The target was a PqqD family protein from Sphingomonas sp.

Target sequence: MPLLGRPGTTREGRNRMLALSSRVVRAHEPLSTEVHGETIMMDSQLGRYVNLDGVATAIWRELAEPIDVATLCDRLQARYAGDSETIRRDVLAFAAQLIENGLVRELD

Its site combined strands bearing Glu38, Ile40 and Arg48 to Leu52 with helices bearing Val55, Ile87, Asp90, Phe94 and Leu98, and loop residues Asp53 and Tyr80. The binder was an antibody Fv.

Starting sequences: VH: EVQLVESGGGLVQPGGSLRLSCAASGFSFGLYSIHWVRQSPGKGLEWVARIAVYDGNTRYADSVKGRFTISADTSKNTAYLQMNSLRAEDTAIYYCSRSTPFFSHGLAYWGQGTLVTVSS VL: DIQMTQSPILLSASVGDRVTITCRASQDIGNILAWYQQRTNGSPRLLIYSASTLQSGVPSRFSGSRSGTDFTLTISSLQPEDIADYYCQQKLSGLFTFGAGTKVEIK

Backbone model:
């Protein structure tokens, strides 16, 4: 729960859970650098640095263009050793945190 | 629940070898990094090594580089620390730890620790 | 090499006091700093990460702040269960460094 720990909350206070069919994309392009496969970025909306681990860095790269969560999970599963249900749960929670913090937006 | 359980500690002579294990459960082992952190008697915490299980990348503290090897077996959800050429200053409680997911550099999950004593 | 200078080494305070522990990094690390609590015979427990973000399940009397390379852990009202050692920890280039620790005791 690194970004406040409230999954499923939309920006406008509506209590809506992300689904595998949800489409998401970066809301902004913060200044960032990669160090040893991890990302350090300045989040201008929070006014602080954000450190993404190696898997989160891979997710962030995919979010440069719109993608549904199911496709994102399939790509991670093709790339990393992990249980598909755990990947889906973790990616949904991560995407919700990114939306809550204004780094990612959900498309209609 | 995320759990990390260390084992394999014990008494070993200087110059000897020992292998520690960290059995992980409650999370997708192949998506995270596993760390070893040690604490010598009367001293603070010292980071030892990390493996990014998702890509196999490893990092080591200078104090152990060339002597210790971190590895992971995703089929057993277990990380290992192979300790060779042990010295008296390696005597410590060794903790296994995992970072918070995705956004953080913090070590949020810790095992109970396993004691390694290097003495003749 | 990054060094983390943690002060004080020993802090004695009364229940209810505001307690402040400081770490200084030898170079710019941004806000990539964590604070840990370790009670006697216990494993370390993450309190704060990213300099100021409270870890889930940590009491709200704990807070963290950053001014340049100076980082502060504050306990707004010290409780008996807060008797512990406290460590800061930074990460740079995939390497982790802990401060030397601060022992907090009730006096």
């Amino acid at each position: 729960m690194p970004l406040l720990g409230r999954p499923g909350t939309t920006r406008e206070g509506r209590n809506r859970m992300l689904a595998l069919s949800s489409r998401v994309v970066r809301a902004h392009e913060p200044l960032s650098t990669e160090v040893h496969g991890e990302t350090i970025m300045m989040d201008s909306q929070l006014g602080r640095y954000v450190n993404l681990d190696g898997v989160a860095t891979a997710i962030w790269r995919e979010l440069a263009e719109p993608i549904d969560v199911a496709t994102l999970c399939d790509r991670l599963q093709a790339r990393y050793a992990g249980d598909s249900e755990t990947i889906r749960r973790d990616v949904l929670a991560f995407a919700a945190q990114l939306i809550e913090n204004g780094l990612v937006r959900e498309l209609d | 629940e995320v759990q990390l359980v260390e084992s394999g500690g014990g008494l070993v002579q200087p110059g000897g070898s020992l292998r520690l294990s960290c059995a992980a459960s409650g999370f997708s082992f192949g998506l995270y990094s596993i760390h070893w952190v040690r604490q010598s008697p009367g001293k603070g915490l010292e980071w030892v090594a990390r493996i990014a299980v998702y890509d196999g990348n490893t990092r080591y503290a200078d104090s152990v580089k060339g002597r210790f090897t971190i590895s992971a077996d995703t089929s057993k959800n277990t990380a290992y620390l192979q300790m060779n050429s042990l010295r008296a200053e390696d005597t410590a409680i060794y903790y296994c730890s995992r970072s918070t997911p995705f956004f953080s550099h913090g070590l949020a999950y810790w095992g109970q620790g396993t004691l390694v004593t290097v003495s003749s | 090499d990054i060094q983390m200078t943690q002060s004080p080494i020993l802090l004695s305070a009364s229940v209810g006091d505001r307690v402040t522990i400081t770490c200084r990094a030898s170079q710019d690390i941004g806000n990539i700093l964590a604070w840990y609590q370790q009670r006697t015979n216990g494993s370390p427990r993450l309190l704060i990460y990213s300099a100021s973000t409270l870890q889930s399940g940590v009491p709200s009397r704990f807070s963290g702040s950053r001014s340049g390379t100076d980082f502060t852990l504050t306990i707004s009202s010290l409780q008996p269960e807060d008797i512990a050692d406290y460590y800061c920890q930074q990460k740079l280039s995939g390497l982790f460094t802990f401060g030397a620790g601060t022992k907090v005791e009730i006096k």

Binder residues are marked heavy or light and numbered sequentially along each chain; unmarked residues are the target's. All structures and outcomes were computed, with no affinity measurements behind them. Each mutant was compared with the parent sequence, the best design up to that point.

## Mutant 1

Light glycine 30 to leucine, in CDR-L1, brought a predicted gain in affinity. Glycine had only grazed Tyr49, whereas leucine packed against it, probably burying more nonpolar surface. Although heavy Arg50 lost its salt bridge to Glu38, this mutant became the parent sequence.

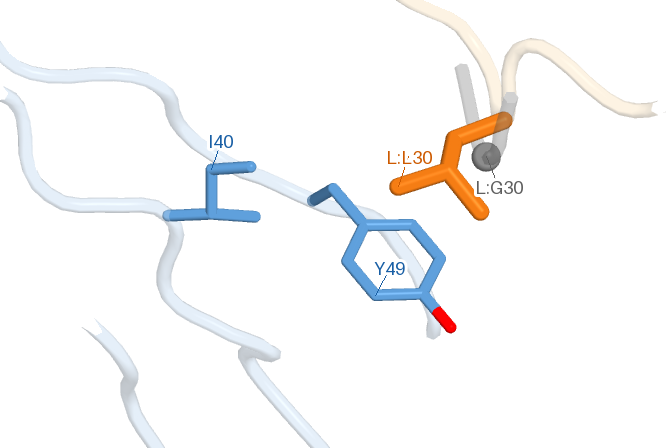
Light glycine 30 to leucine beside Ile40 and Tyr49, with the old side chain gray, the new orange and target residues blue. Dashes in these pictures mark polar contacts in a single prediction; the text follows the consensus of the predictions, so the two can differ.

## Mutant 2

With heavy serine 28 to arginine, heavy tyrosine 54 to arginine and light leucine 92 to alanine, the mutant was predicted to be a far weaker binder. Heavy Tyr54, in CDR-H2, had packed against Gly54, Val55 and Tyr80 and hydrogen-bonded to the Gly54 backbone; the other two residues had made only glancing contacts. No reliable pose emerged to separate their effects.

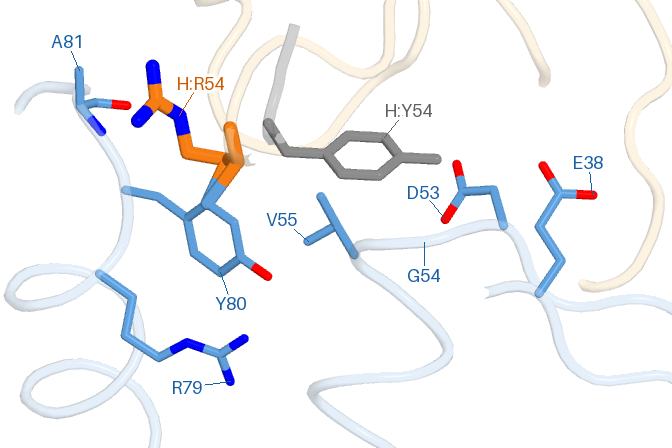
Heavy tyrosine 54 to arginine near Gly54, Val55 and Tyr80.

## Mutant 3

Heavy tyrosine 32 to glutamine and heavy serine 104 to aspartate made for a better binder in the model. The glutamine, in CDR-H1, gave up tyrosine's hydrogen bond to Asp90. The aspartate, in CDR-H3, traded a hydrogen bond to Glu38 for an unfavorable like-charge approach, but bonded to Asn51 through its backbone. That pairing may have compensated, though neither replacement was tested alone. Both were carried forward.

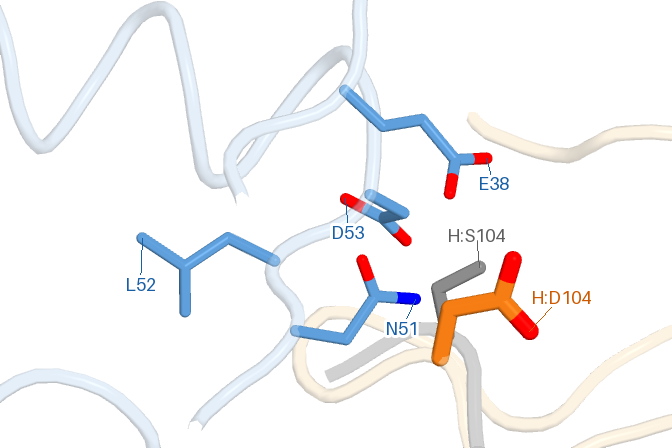
Heavy serine 104 to aspartate near Glu38, Asn51 and Asp53.

## Mutant 4

Heavy proline 101 to phenylalanine, heavy aspartate 104 to serine and light lysine 91 to histidine were together expected to improve binding. Proline, which has no backbone amide hydrogen, had merely brushed Asp53. Phenylalanine paired with that residue's backbone and packed against Val55, Ala56, Asp90 and Phe94, the role heavy Phe102 had held at the start.

The pose shifted, with heavy Phe102 now lying against Val50, Leu52, Phe94, Gln97 and Leu98, and heavy Ser28 gaining contacts with Thr86, Ile87 and Asp90. The restored serine removed the like charge near Glu38 while keeping the Asn51 pairing, and light His91 made no steady contact. Credit could not be divided, and all three replacements entered the parent sequence.

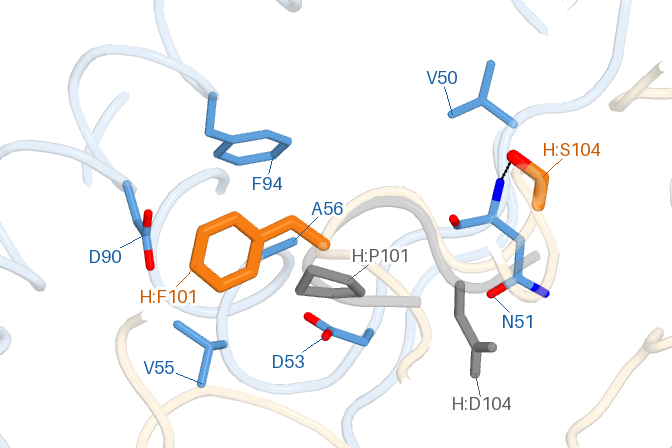
Heavy proline 101 to phenylalanine and aspartate 104 to serine near Asn51, Asp53, Val55 and Phe94.

## Mutant 5

Heavy phenylalanine 102 to tyrosine, light isoleucine 32 to serine and light leucine 92 to methionine gave a large predicted loss in affinity. Tyrosine kept Phe94 and Leu98 but lost Val50, Leu52 and Gln97, perhaps because its hydroxyl suited this mostly nonpolar patch poorly. The light positions made little contact before or after, but could have contributed.

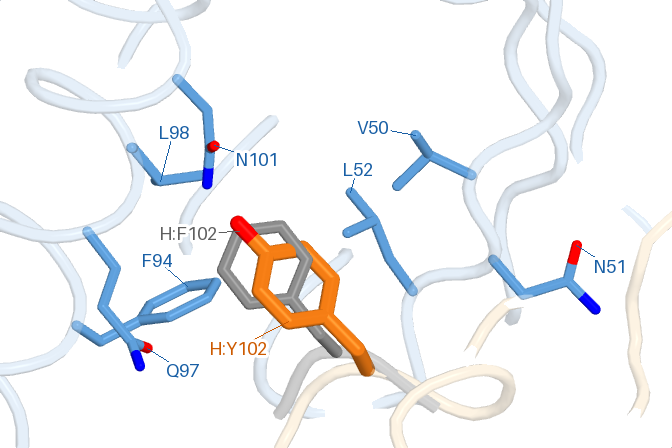
Heavy phenylalanine 102 to tyrosine near Val50, Leu52, Phe94 and Leu98.

## Mutant 6

The mutant combining heavy phenylalanine 27 to histidine with heavy tyrosine 54 to tryptophan was modelled as a much weaker binder. Tryptophan packed against the same residues as tyrosine but lost the hydrogen bond to the Gly54 backbone. Position 27 stayed peripheral, yet nearby heavy Ser28 lost Thr86 and Ile87, and heavy Leu31 lost Tyr80. Either replacement might have unsettled CDR-H1.

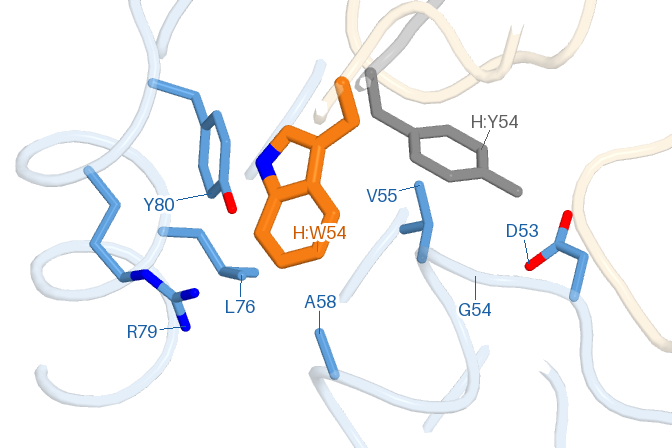
Heavy tyrosine 54 to tryptophan near Gly54, Val55 and Tyr80.

## Mutant 7

Light isoleucine 32 to phenylalanine left predicted binding about the same. Isoleucine had skimmed Tyr49 and Asn51, while the ring packed against both, plus Ile40 and Val50. The contacts did not explain why this brought no benefit, and isoleucine was kept.

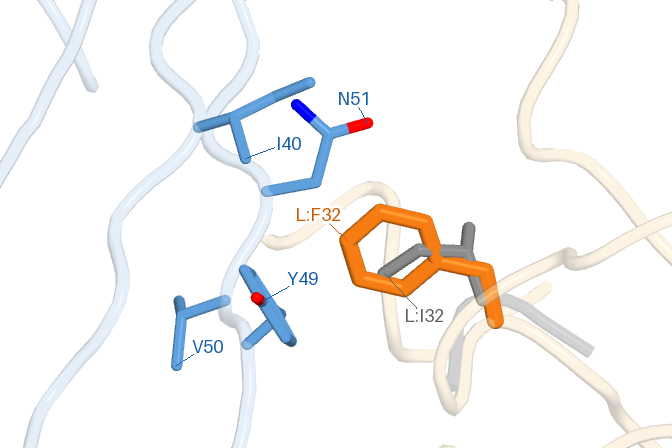
Light isoleucine 32 to phenylalanine near Ile40, Tyr49, Val50 and Asn51.

## Mutant 8

Heavy tyrosine 54 to arginine with light leucine 92 to alanine, this time with heavy Ser28 intact, was expected to weaken binding greatly. In a different pose, arginine kept only Tyr80, losing Gly54 and Val55, while the alanine paired with the Asn51 backbone. A flexible, charged side chain was probably a poor substitute for the ring, although its effect was not isolated.

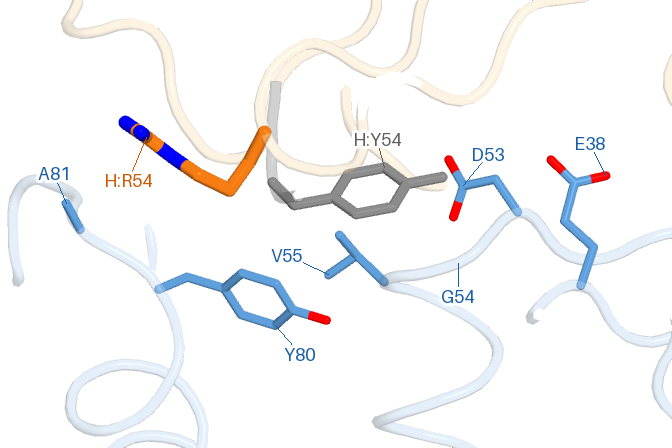
Heavy tyrosine 54 to arginine near Asp53, Gly54, Val55 and Tyr80.

## Mutant 9

Heavy serine 28 to aspartate with light threonine 53 to glycine produced a steep fall in computed affinity. Serine had hydrogen-bonded to Asp90, and threonine, in CDR-L2, to Arg48. No dependable pose was found, but aspartate would plausibly repel Asp90, and glycine has no hydroxyl to offer Arg48.

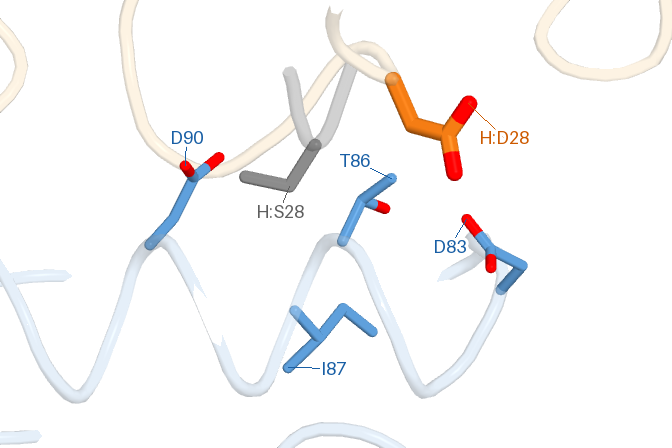
Heavy serine 28 to aspartate, laid onto the parent's pose, near Thr86, Ile87 and Asp90.

## Mutant 10

The heavy leucine 31 to glycine mutant was predicted to bind far more weakly than the parent sequence. Leucine had packed against Val55, Tyr80 and Ile87, and without it the model found no convincing pose. This lone replacement suggested that the side chain anchored CDR-H1 in a hydrophobic cluster, though glycine may also have loosened the loop.

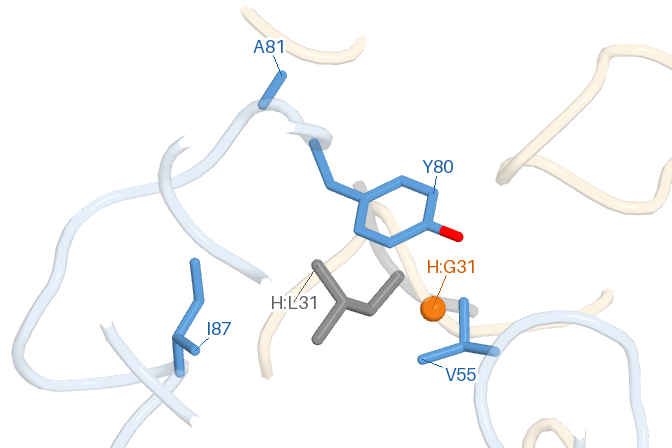
Heavy leucine 31 to glycine, laid onto the parent's pose, near Val55, Tyr80 and Ile87.

## Mutant 11

Heavy glycine 26 to tyrosine and light asparagine 31 to tryptophan made for a much worse predicted binder. The tyrosine lost glycine's backbone hydrogen bond to Arg89. Tryptophan packed against Ile40 and Tyr49 but gave up asparagine's contact with Arg48 and its bond to the Tyr49 backbone. The pose shifted and heavy Ser28 lost its hold, suggesting that the added bulk fitted poorly at one or both positions.

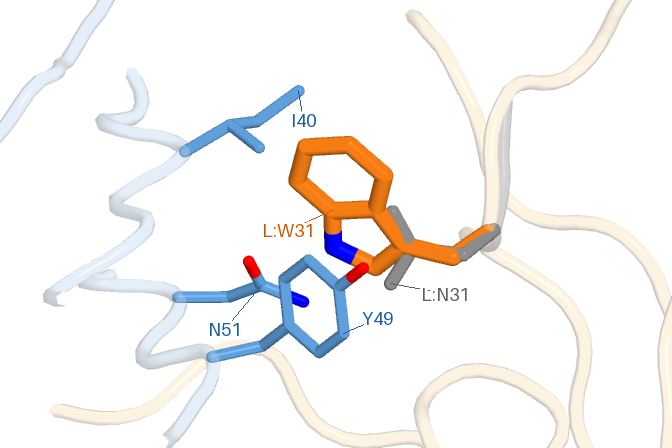
Light asparagine 31 to tryptophan near Ile40, Tyr49 and Asn51, with the parent laid onto the new pose.

## Mutant 12

Heavy phenylalanine 102 to asparagine, light threonine 53 to tryptophan and light leucine 92 to tyrosine were expected to weaken binding severely. Asparagine hydrogen-bonded to Gln97 but lost Val50, Leu52 and Leu98. Tryptophan exchanged the Arg48 hydrogen bond for packing on Leu46 and Arg48, and tyrosine found no steady partner. As the pose moved, heavy Phe101 and Phe103 lost their backbone pairings, for which the new contacts apparently could not compensate.

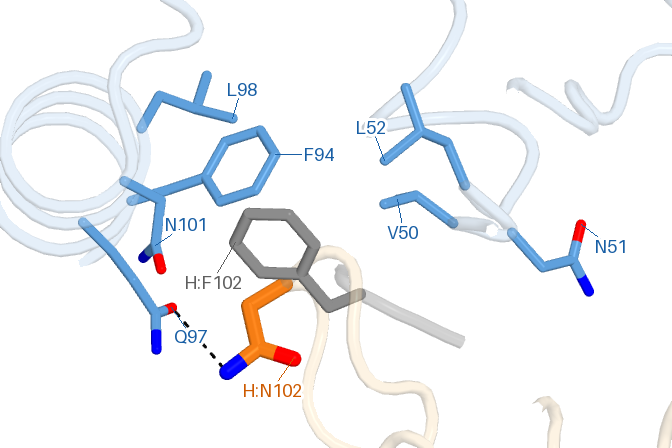
Heavy phenylalanine 102 to asparagine near Leu52, Phe94, Gln97 and Leu98.

## Mutant 13

Heavy phenylalanine 103 to tryptophan brought a predicted loss in affinity. Phenylalanine had paired with the Asn51 backbone and packed against Asn51 and Asp53. Tryptophan instead occupied the patch of Val50, Leu52, Phe94 and Leu98 and hydrogen-bonded to Gln97, while heavy Phe102 moved back to Asp53 and Val55. The larger ring seemed to pull CDR-H3 toward its starting register, and heavy Ser28 lost its packing.

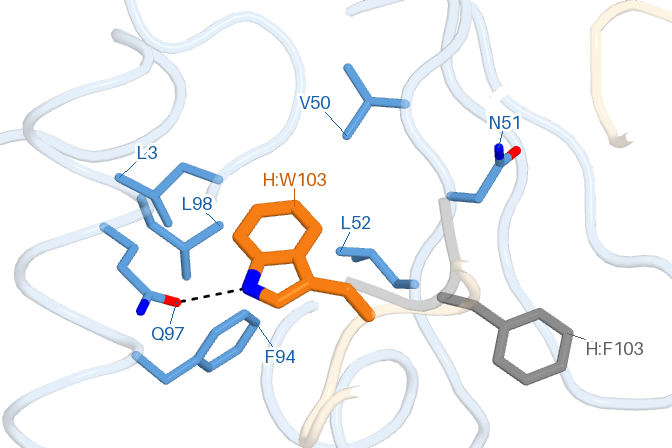
Heavy phenylalanine 103 to tryptophan near Val50, Leu52, Phe94 and Leu98.

## Mutant 14

With heavy phenylalanine 101 to valine and heavy serine 104 to asparagine, the mutant was modelled as a weaker binder. Valine retained only Asp90 of the ring's partners, while asparagine kept the Asn51 pairing and added a hydrogen bond to Glu38. Heavy Phe102 slid toward Asp53 and Val55, leaving Val50, Leu52 and Gln97. Valine was perhaps too small to hold the loop in register.

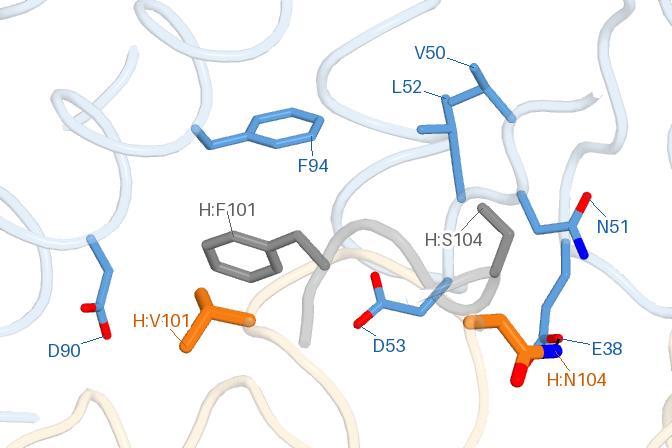
Heavy phenylalanine 101 to valine and serine 104 to asparagine near Glu38, Asn51, Asp90 and Phe94.

## Mutant 15

Light serine 52 to glycine, in CDR-L2, made for an essentially unchanged binder in the prediction. Neither residue touched the target steadily, so there was presumably little to gain or lose. Serine stayed.

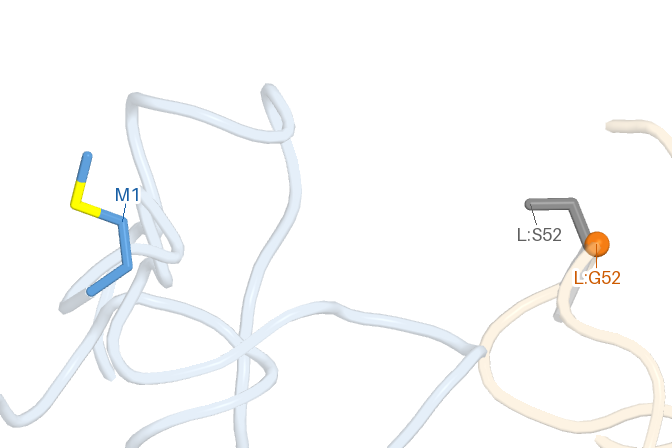
Light serine 52 to glycine, shown with Met1.

## Mutant 16

Heavy serine 28 to aspartate with heavy glycine 30 to lysine was expected to weaken binding sharply. The pose changed, and aspartate only grazed Asp83, having lost serine's packing on Thr86, Ile87 and Asp90 and its hydrogen bonds to Asp90. Lysine, like glycine, just brushed Tyr80 and Ala81. Repulsion from Asp90 would fit both mutants with aspartate here, though each carried a second replacement.

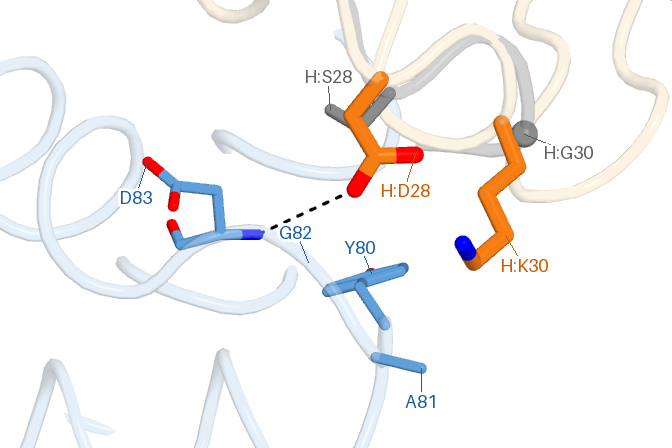
Heavy serine 28 to aspartate and glycine 30 to lysine near Tyr80, Ala81 and Asp83, with the parent laid onto the new pose.

## Mutant 17

Heavy leucine 31 to valine caused a large drop in predicted affinity. Valine still packed against Val55 and Tyr80 but no longer reached Ile87. Taken with the glycine result, this suggested that the position needed leucine's length as well as its nonpolar character.

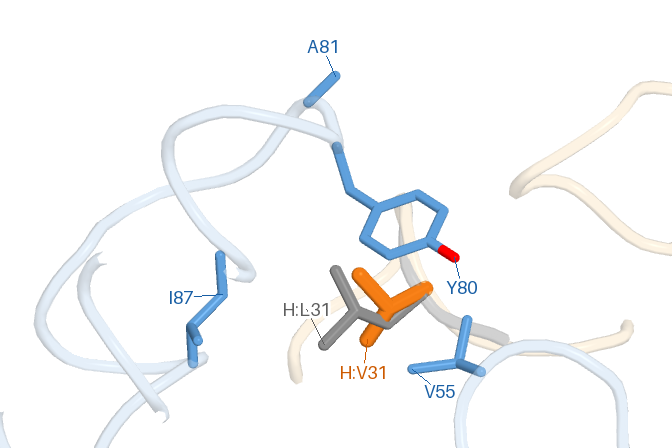
Heavy leucine 31 to valine near Val55, Tyr80 and Ile87.

## Mutant 18

The mutant with heavy glycine 30 to serine, heavy tyrosine 54 to leucine and heavy serine 104 to histidine was predicted to be a far weaker binder. Glycine had made little contact, but tyrosine had bonded to the Gly54 backbone and serine to that of Asn51. Without a trustworthy pose, the cause remained uncertain.

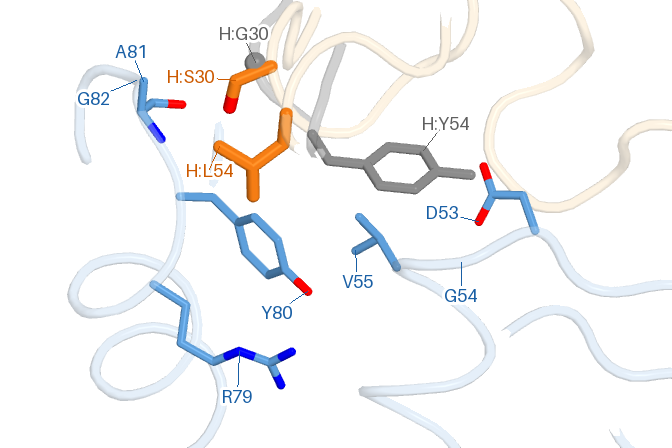
Heavy tyrosine 54 to leucine and glycine 30 to serine, laid onto the parent's pose, near Gly54, Val55 and Tyr80.

## The resulting design

The best design was mutant 4, predicted to bind far better than the starting antibody through a confidently modelled interface. It carried light glycine 30 to leucine, light lysine 91 to histidine, heavy tyrosine 32 to glutamine and heavy proline 101 to phenylalanine.

Final sequences: VH: EVQLVESGGGLVQPGGSLRLSCAASGFSFGLQSIHWVRQSPGKGLEWVARIAVYDGNTRYADSVKGRFTISADTSKNTAYLQMNSLRAEDTAIYYCSRSTFFFSHGLAYWGQGTLVTVSS VL: DIQMTQSPILLSASVGDRVTITCRASQDILNILAWYQQRTNGSPRLLIYSASTLQSGVPSRFSGSRSGTDFTLTISSLQPEDIADYYCQQHLSGLFTFGAGTKVEIK

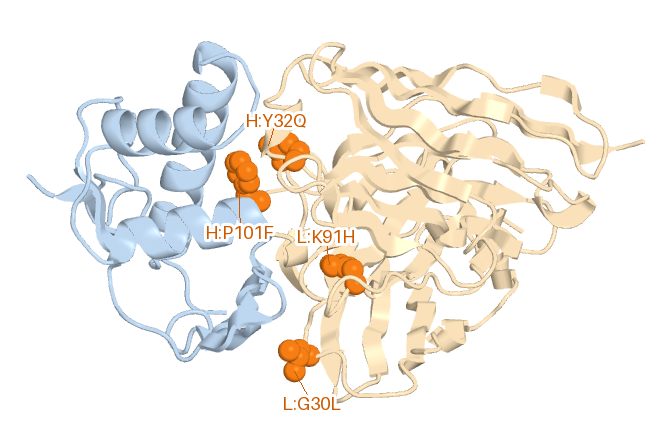
The final complex, with the target pale blue, the binder pale orange and side chains differing from the start as orange spheres.

The predictions favored three consecutive phenylalanines in CDR-H3: heavy Phe101 against Val55 and Phe94, heavy Phe102 in the patch around Leu52 and Leu98, and heavy Phe103 along Asn51. Backbone pairing with Asp53 and Asn51, shared with heavy Ser104, appeared to hold them in register.

Around this core, they favored heavy Leu31 spanning Val55, Tyr80 and Ile87, a small, neutral hydrogen-bond donor at heavy 28 beside Asp90, and the ring and hydroxyl of heavy Tyr54 at Gly54. Light Leu30 supplied nonpolar packing on Tyr49, while light Asn31, light Thr53 and heavy Arg50 made polar links to the Tyr49 backbone, Arg48 and Glu38.

The clearest changes to avoid were shortening heavy Leu31 and enlarging heavy Phe103. Charge at heavy 28, polar groups at heavy 102, a small residue at heavy 101 and replacements of heavy Tyr54 were also disfavored, though only ever in combination with other changes.